# Fitting a helical minibinder to a nematode receptor domain

A leucine near the end of one target helix sits in the middle of this site, surrounded by side chains from the binder's second and third helices. The target is an NR LBD domain-containing protein from Meloidogyne enterolobii, possibly just one domain of it.

Target sequence: MPAYGFKKNTLFLNDDKMIKWIEFTFTKSVAHFNRASLTKVEFALLIAIILSKSDAKDLTPEGKELLLNESIKYTKILLRYSQQRLGLIEGAQRLDECFRLINRSIEMNIL

The 76-residue starting binder: QDALPRAQEGFIDAVERVADSDDDDEEDEEELTDAAIDLPREFFRFRLRHRKHPSSEARLRKFFFFIFFLLFFFLF

Here is the predicted structure of the unmutated complex.
Amino acid sequence: MPAYGFKKNTLFLNDDKMIKWIEFTFTKSVAHFNRASLTKVEFALLIAIILSKSDAKDLTPEGKELLLNESIKYTKILLRYSQQRLGLIEGAQRLDECFRLINRSIEMNIL
Amino acid sequence: QDALPRAQEGFIDAVERVADSDDDDEEDEEELTDAAIDLPREFFRFRLRHRKHPSSEARLRKFFFFIFFLLFFFLF
């Protein structure tokens, strides 16, 4: 059946460009996150780390510093969790894999 | 600003309960999901307060729509 051209009314979407942006970023990000087989703990911490990225040009220096402090806290928890779950070396390797997901997501969404 | 430290504390507590549990405790995982959903709102408010230019709001809104999208797909 052909799809009807309905706008999605569940979000504040007033613009076809916003809808296309979400579809594009969603498709790419979902594929990357699915390949990693993240635990719920890993996923939640990765979201918190992405939220606390401090390198955005639109932030004051004070804002950047505060976000960096938050990011460090989440990163330490993720490392501890990964090493407790997988062992010292494999946990560190898992953290690296998680950070590669973050970097890819940032490239797609331009923080 | 005051709400972000509280949201962060609640999130960290919820994460550690799930991370330190040997069991699949669905109540703990639901609390983690709730805390993770609360966090983006407080970071959005924080970034609005610390933005250099009013025009940055559109970029922030787009970014946070993406985050909420991920949360709904992977936590629900």

That leucine is target Leu51, part of a largely hydrophobic surface bordered by the charges of Lys40, Glu70 and Arg80 and by a loop running from Asp58 to Thr60. All structures here, and all gains, losses and ties, are computed rather than measured.

## R59I, F69A, L71V and L75G

Introduced into the starting binder, these edits produce no net change in predicted binding. Ala69 and Val71 still reach target Phe26 and Ile47, respectively, and Ile59 gives up only a glancing contact. Gly75 leaves target Lys40 and Phe43, but binder Phe76 moves against that phenylalanine, perhaps compensating.

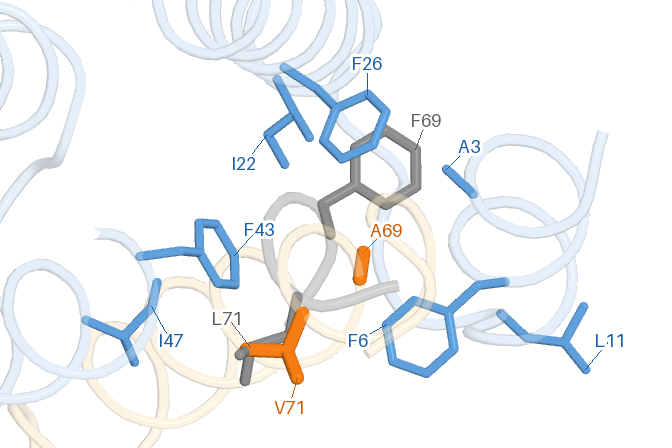
L71V and F69A near target Phe26 and Ile47, with old side chains gray, new ones orange and target residues blue. These views use one predicted model apiece and draw its polar contacts as dashes; only those that persist from model to model count as bonds in the text.

## E29P and F74L

This pair is predicted to reduce affinity. Proline cannot keep binder Glu29's salt bridge to target Lys40, and it may strain the second helix. Leu74 retains the phenylalanine's hydrophobic partners but falls short of target Asn34. Either edit could be responsible.

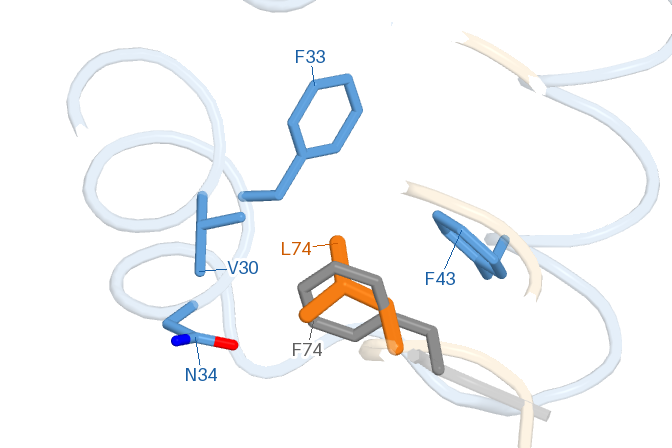
F74L beside target Val30, Phe33, Asn34 and Phe43.

## R59F and F74Q

These edits neither help nor hurt modelled binding. Phe59 settles against target Leu111, while Gln74 keeps only target Phe43 of the ring's former partners. The salt bridge to target Lys40 also disappears, so neither it nor the full packing at position 74 seems indispensable.

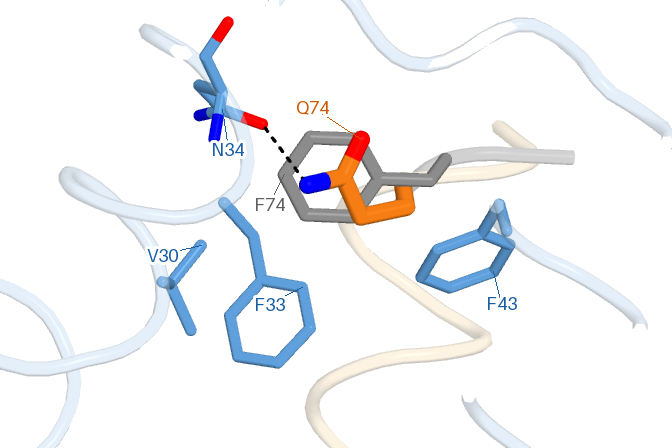
F74Q with target Val30, Phe33, Asn34 and Phe43.

## Q8K, R47I, F66Q and F73M

This candidate is expected to bind about as well as the starting design. Lys8 turns a hydrogen bond with target Glu70 into a salt bridge. Ile47 stays on target Leu59 but lacks the arginine's hydrogen bonds to the backbone of target Leu51 and Lys53. Gln66 only grazes the surface, and Met73 trades target Phe26 for Val30. Gains and losses may cancel.

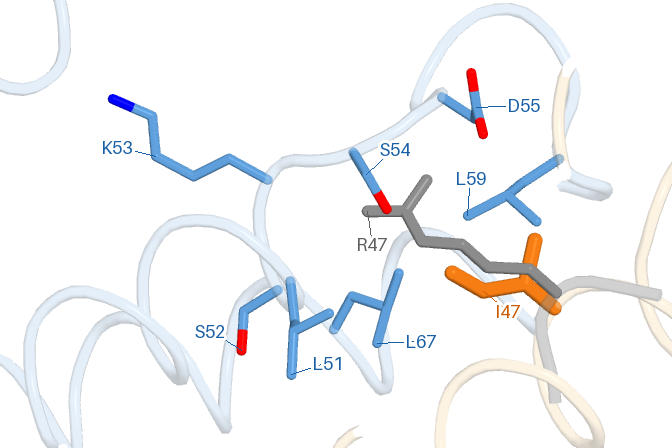
R47I near target Leu51, Lys53 and Leu59.

## A19M and I67V

Predicted binding is essentially unchanged by these edits. Met19 adds target Ile77 to the alanine's contacts with Val41 and Tyr81, and the smaller Val67 still meets target Ile47 and Leu51. The starting binder remains the best design so far.

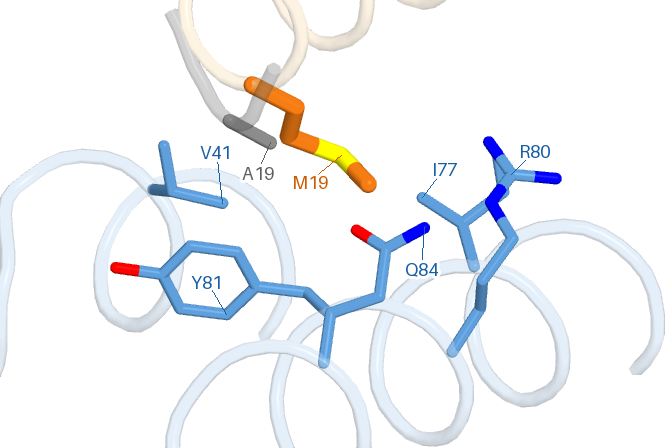
A19M among target Val41, Ile77 and Tyr81.

## Q8R, D20R, K52L and F69M

The computed consequence of this set is a gain in binding. Arg8 forms a salt bridge with target Glu70 and lies along Tyr74 and Lys73, despite the latter's like charge. Leu52 preserves the lysine's backbone hydrogen bond to target Asp58 and its packing along that loop. Flexible Met69 reaches target Ile22 as well as Phe26, while Arg20 gives up the aspartate's salt bridge to target Arg80.

No edit can be credited alone. All four are carried forward as the best design so far.

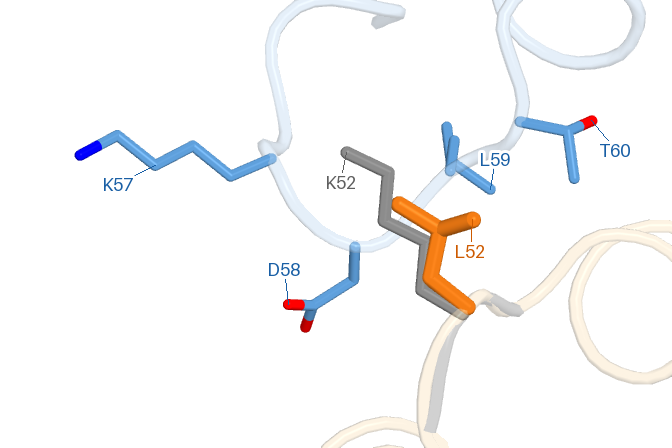
K52L against target Asp58, Leu59 and Thr60.

## I12V and F68H

Added to that design, these edits produce no net change in modelled binding. Val12 keeps target Ile77 but loses Tyr74, which binder Phe43 now touches. Position 68 has no lasting target contact with either side chain.

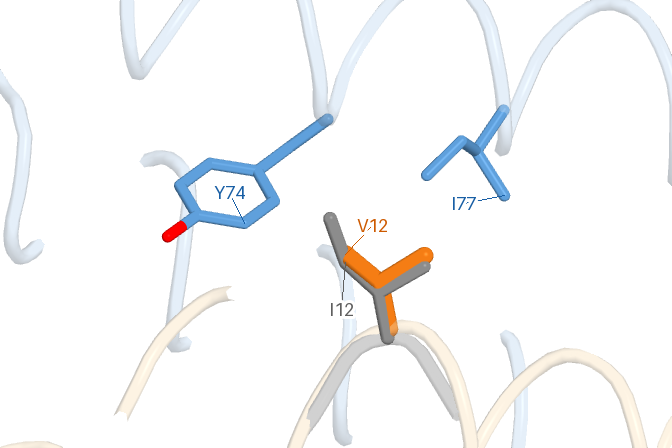
I12V beside target Tyr74 and Ile77.

## L32K, L39A, L52F and I67L

This set is predicted to reduce affinity sharply. The binder can no longer be placed reliably, so only the old contacts offer clues. Lys32 brings a positive charge where leucine lay against target Lys40 and Ala44, and Ala39 shortens the side chain that covered target Ala48 and Leu51. Phe52 adds bulk at the loop, and Leu67 reshapes the contact with target Ile47 and Leu51.

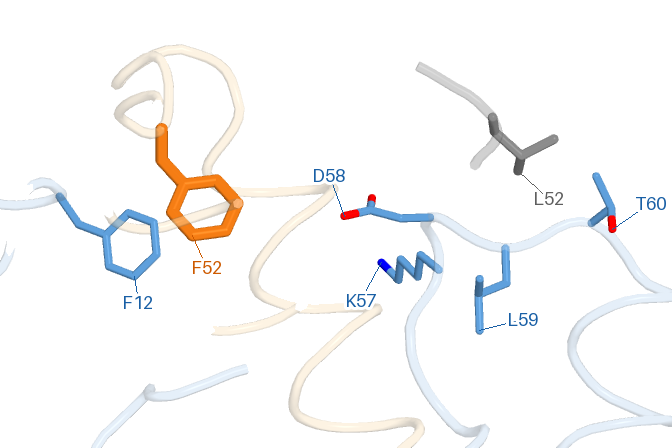
L52F near target Asp58, Leu59 and Thr60, with the variant laid onto the earlier design's pose.

## L39I and L52G

These edits hurt predicted binding. Isoleucine, branching closer to the backbone than leucine, loses target Ala48 and only brushes Leu51. Gly52 keeps the backbone hydrogen bond to target Asp58 but has no side chain to lay along the loop. Lost packing at either position could explain the drop.

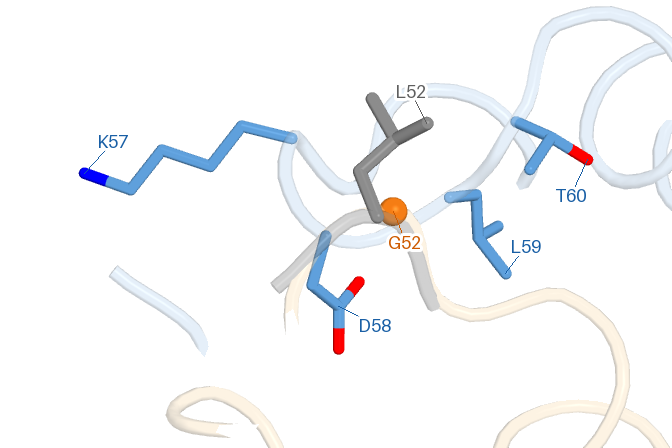
L52G at the target loop from Lys57 to Thr60.

## H50R, K62R, F66Y and F74Y

This candidate is expected to bind about as well as the best design so far. Arg50 keeps the backbone hydrogen bond to target Thr60 and exchanges the histidine's other contacts for a salt bridge to target Glu62. Arg62 stays on target Met18 and Trp21. Tyr66 hydrogen-bonds to target Ser29 and Ser105, whereas Tyr74 retains only target Phe43. The new polar contacts bring no net benefit.

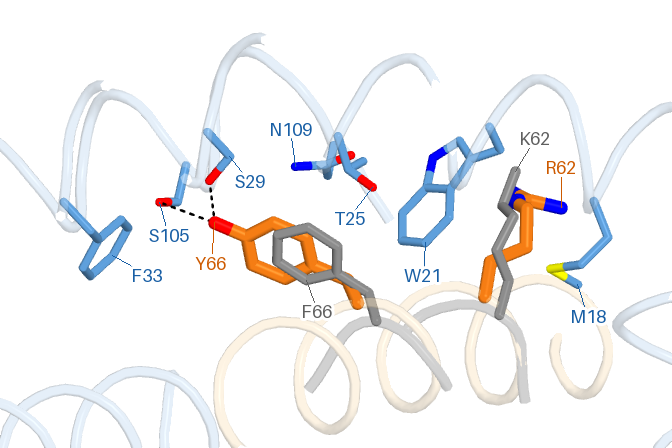
F66Y and K62R near target Met18, Trp21, Ser29 and Ser105.

## R47G and R59M

Predicted binding weakens with this pair. Gly47 loses the hydrogen bonds to the backbone of target Leu51 and Lys53, and Met59 leaves target Leu111. A new salt bridge from binder Arg51 to target Asp58 does not make up the difference. Isoleucine was tolerated at 47 in an earlier set, so side-chain bulk may matter there alongside hydrogen bonding.

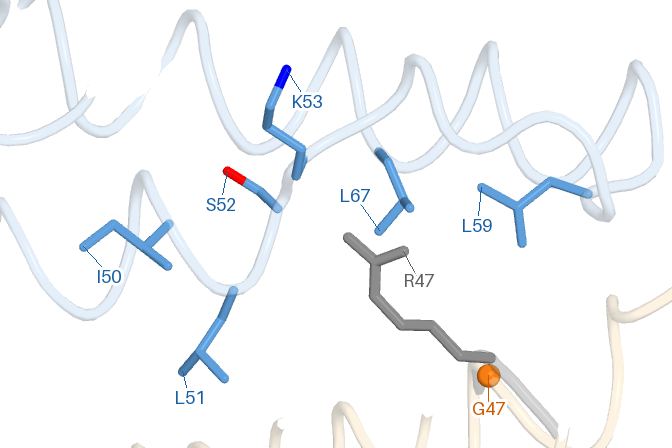
R47G near target Leu51, Ser52 and Lys53.

## F11M, E16L, S56A and L70I

The computed result here is a loss in binding. Binder Phe11 spanned target Ala44, Leu45, Ala48 and Tyr74, but methionine reaches only Ala44. Leu16 cannot form the salt bridge to target Arg80, Ala56 loses a hydrogen bond to target Asp58, and Ile70 shifts from target Phe26 to Phe43. The missing ring is a plausible cause, though it is not isolated.

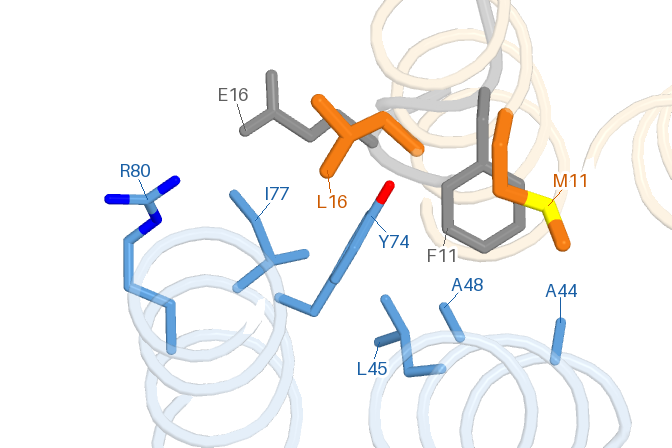
F11M and E16L near target Ala44, Leu45, Tyr74 and Arg80.

## R8M and F74S

Introduced into the best design so far, these edits lower predicted binding. Met8 touches target Leu66 and Glu70 but has no charge to pair with the glutamate. Ser74 keeps only target Phe43. Since glutamine and tyrosine at 74 lost the same contacts without a net penalty, suspicion falls more on position 8.

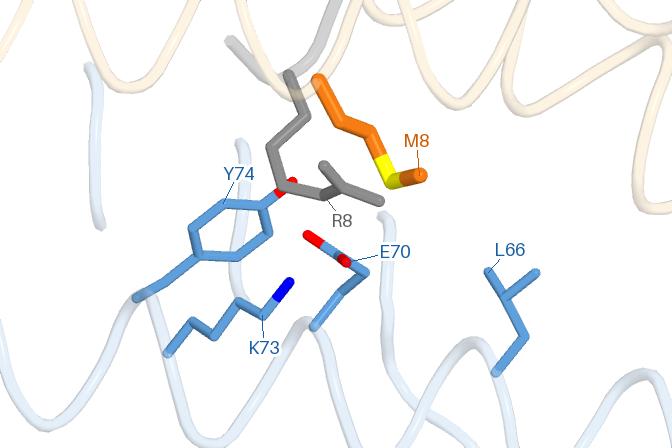
R8M among target Leu66, Glu70, Lys73 and Tyr74.

## L39Q, L52Y, R59Q and F73V

This set is predicted to be strongly affinity-reducing, and it yields no trustworthy complex. Gln39 puts a polar amide where leucine covered target Ala48 and Leu51, and Tyr52 brings a large ring to the loop. The other edits replace side chains that rested on target Leu111, Phe26 and Val30. Positions 39 and 52 again change together, so their effects cannot be separated.

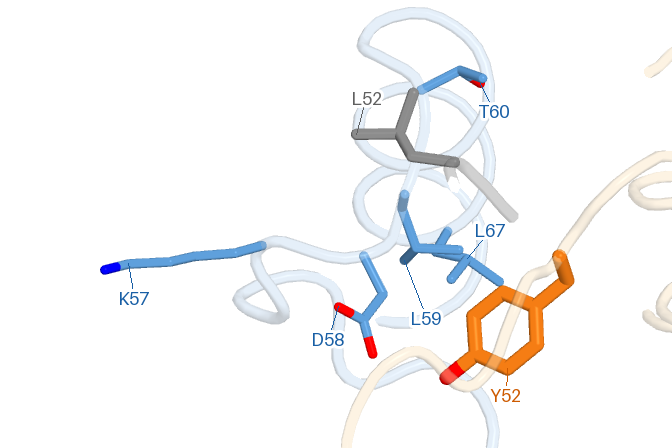
L52Y near target Asp58, Leu59 and Thr60, with the variant superposed on the earlier design's pose.

## P40A and F73Y

These edits help modelled binding. Their own partners stay the same: target Leu51 for Ala40, and target Phe26 and Val30 for Tyr73. Elsewhere, binder Leu52 and His53 engage target Asp58 more fully, while binder Leu39 slips off target Leu51. Removing a proline may let the second helix settle, but the contacts do not establish that. Both edits join the best design so far.

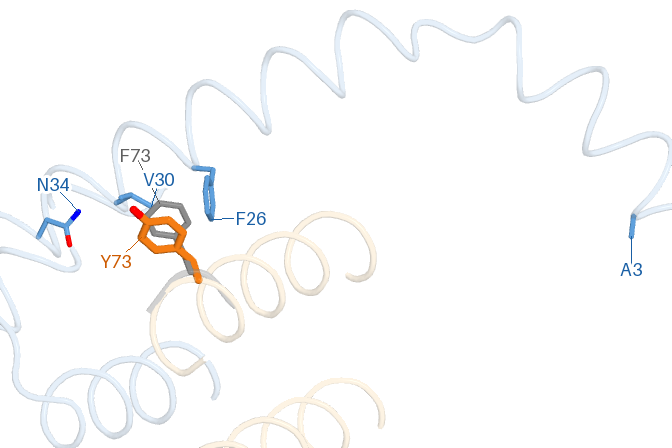
F73Y beside target Phe26 and Val30.

## A40V and R47T

This candidate is predicted to bind less tightly than the best design so far. Val40 still meets target Leu51, although its branched side chain suits a helix less well than alanine. The short Thr47 loses the arginine's hydrogen bonds to the target backbone and merely grazes target Leu59. Binder Leu52 also loses one hydrogen bond to target Asp58.

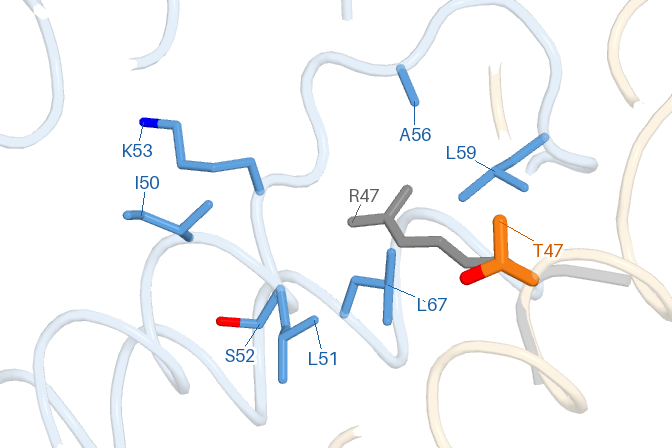
R47T near target Leu51, Lys53 and Leu59.

## L39S, F63Y, F66R and L70Q

Predicted binding weakens greatly, and the binder shifts position. Ser39 loses target Ala48. Tyr63, Arg66 and Gln70 all end up on target Ile110, abandoning a surface that includes Phe26, Phe33 and Ile50. These more polar side chains probably suit that oily surface poorly. This time position 39 changes without 52, though still alongside other edits.

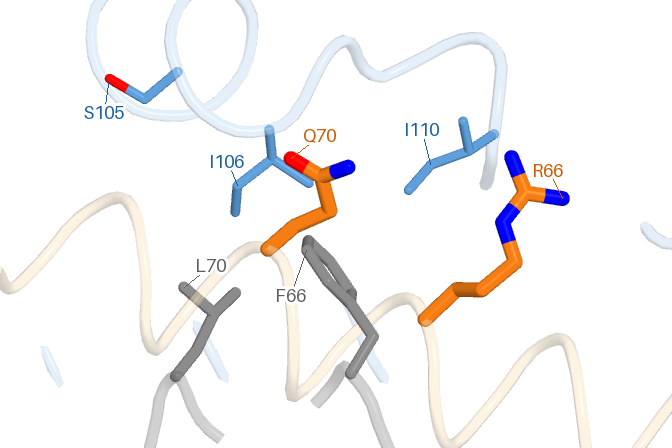
L70Q and F66R near target Ser105, Ile106 and Ile110, with the old binder laid onto the new pose.

## R8F, E29Q, F46M and R47L

The computed consequence is a large loss in binding. Phe8 keeps only target Tyr74, and the salt bridges to target Glu70 and Lys40 both vanish. Met46 loses target Gly63, while Leu47 exchanges hydrogen bonds to the target backbone for packing on target Leu59 and Leu67. Removing several polar anchors together may cost more than losing any one.

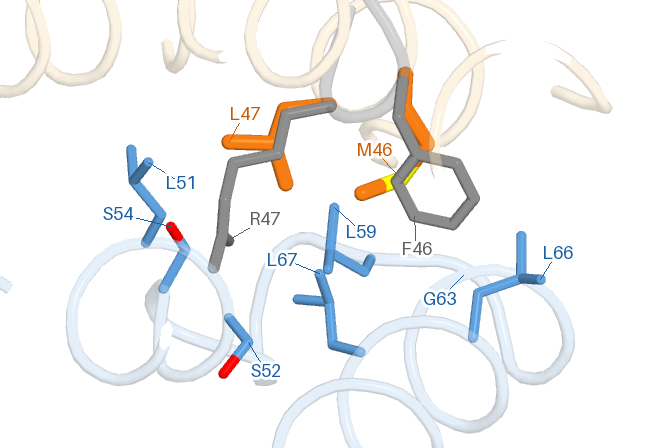
R47L and F46M near target Leu51, Leu59, Gly63 and Leu67.

## What this target asks of a binder

The best design overall carries Q8R, D20R, P40A, K52L, F69M and F73Y. It is predicted to bind far better than the start, with a confidently modelled interface.

Final sequence: QDALPRAREGFIDAVERVARSDDDDEEDEEELTDAAIDLAREFFRFRLRHRLHPSSEARLRKFFFFIFMLLFYFLF

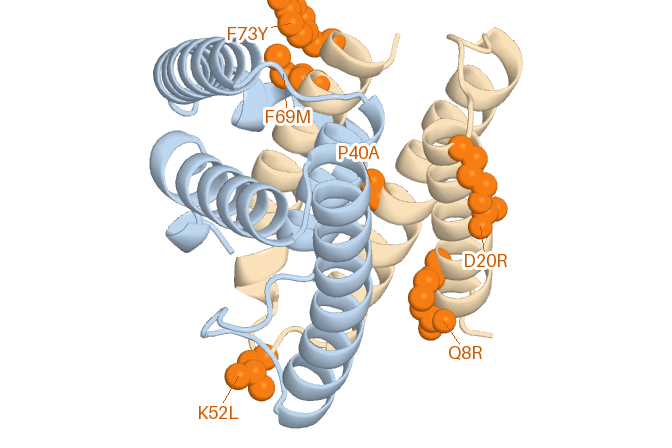
The final complex, with the target pale blue, the binder pale orange and side chains that differ from the start as orange spheres.

Because the edits came in groups, preferences at single positions are inferences. The predictions favor a hydrophobic center, with binder Phe11 and Leu39 over target Ala48, Phe43 and Ala40 against target Leu51, and Phe46 on target Leu66 and Leu67. Every candidate that replaced Leu39 lost ground. On the third helix, they favor keeping binder Phe63, Phe66, Met69, Leu70 and Tyr73 over the surface that includes target Ile22, Phe26, Val30 and Ile50.

At the edges, they favor a positive side chain at binder position 8 for target Glu70, Arg47 for the target backbone at Leu51 and Lys53, and Leu52 along the Asp58 loop. Binder Glu16 and Glu29 supply charges opposite target Arg80 and Lys40. Positions 12, 19 and 68 appear more forgiving.

The predictions argue against small or polar residues at 39, very short side chains at 47, glycine or aromatic rings at 52, proline at 29 or 40, and several polar substitutions at once on the third helix's contact face.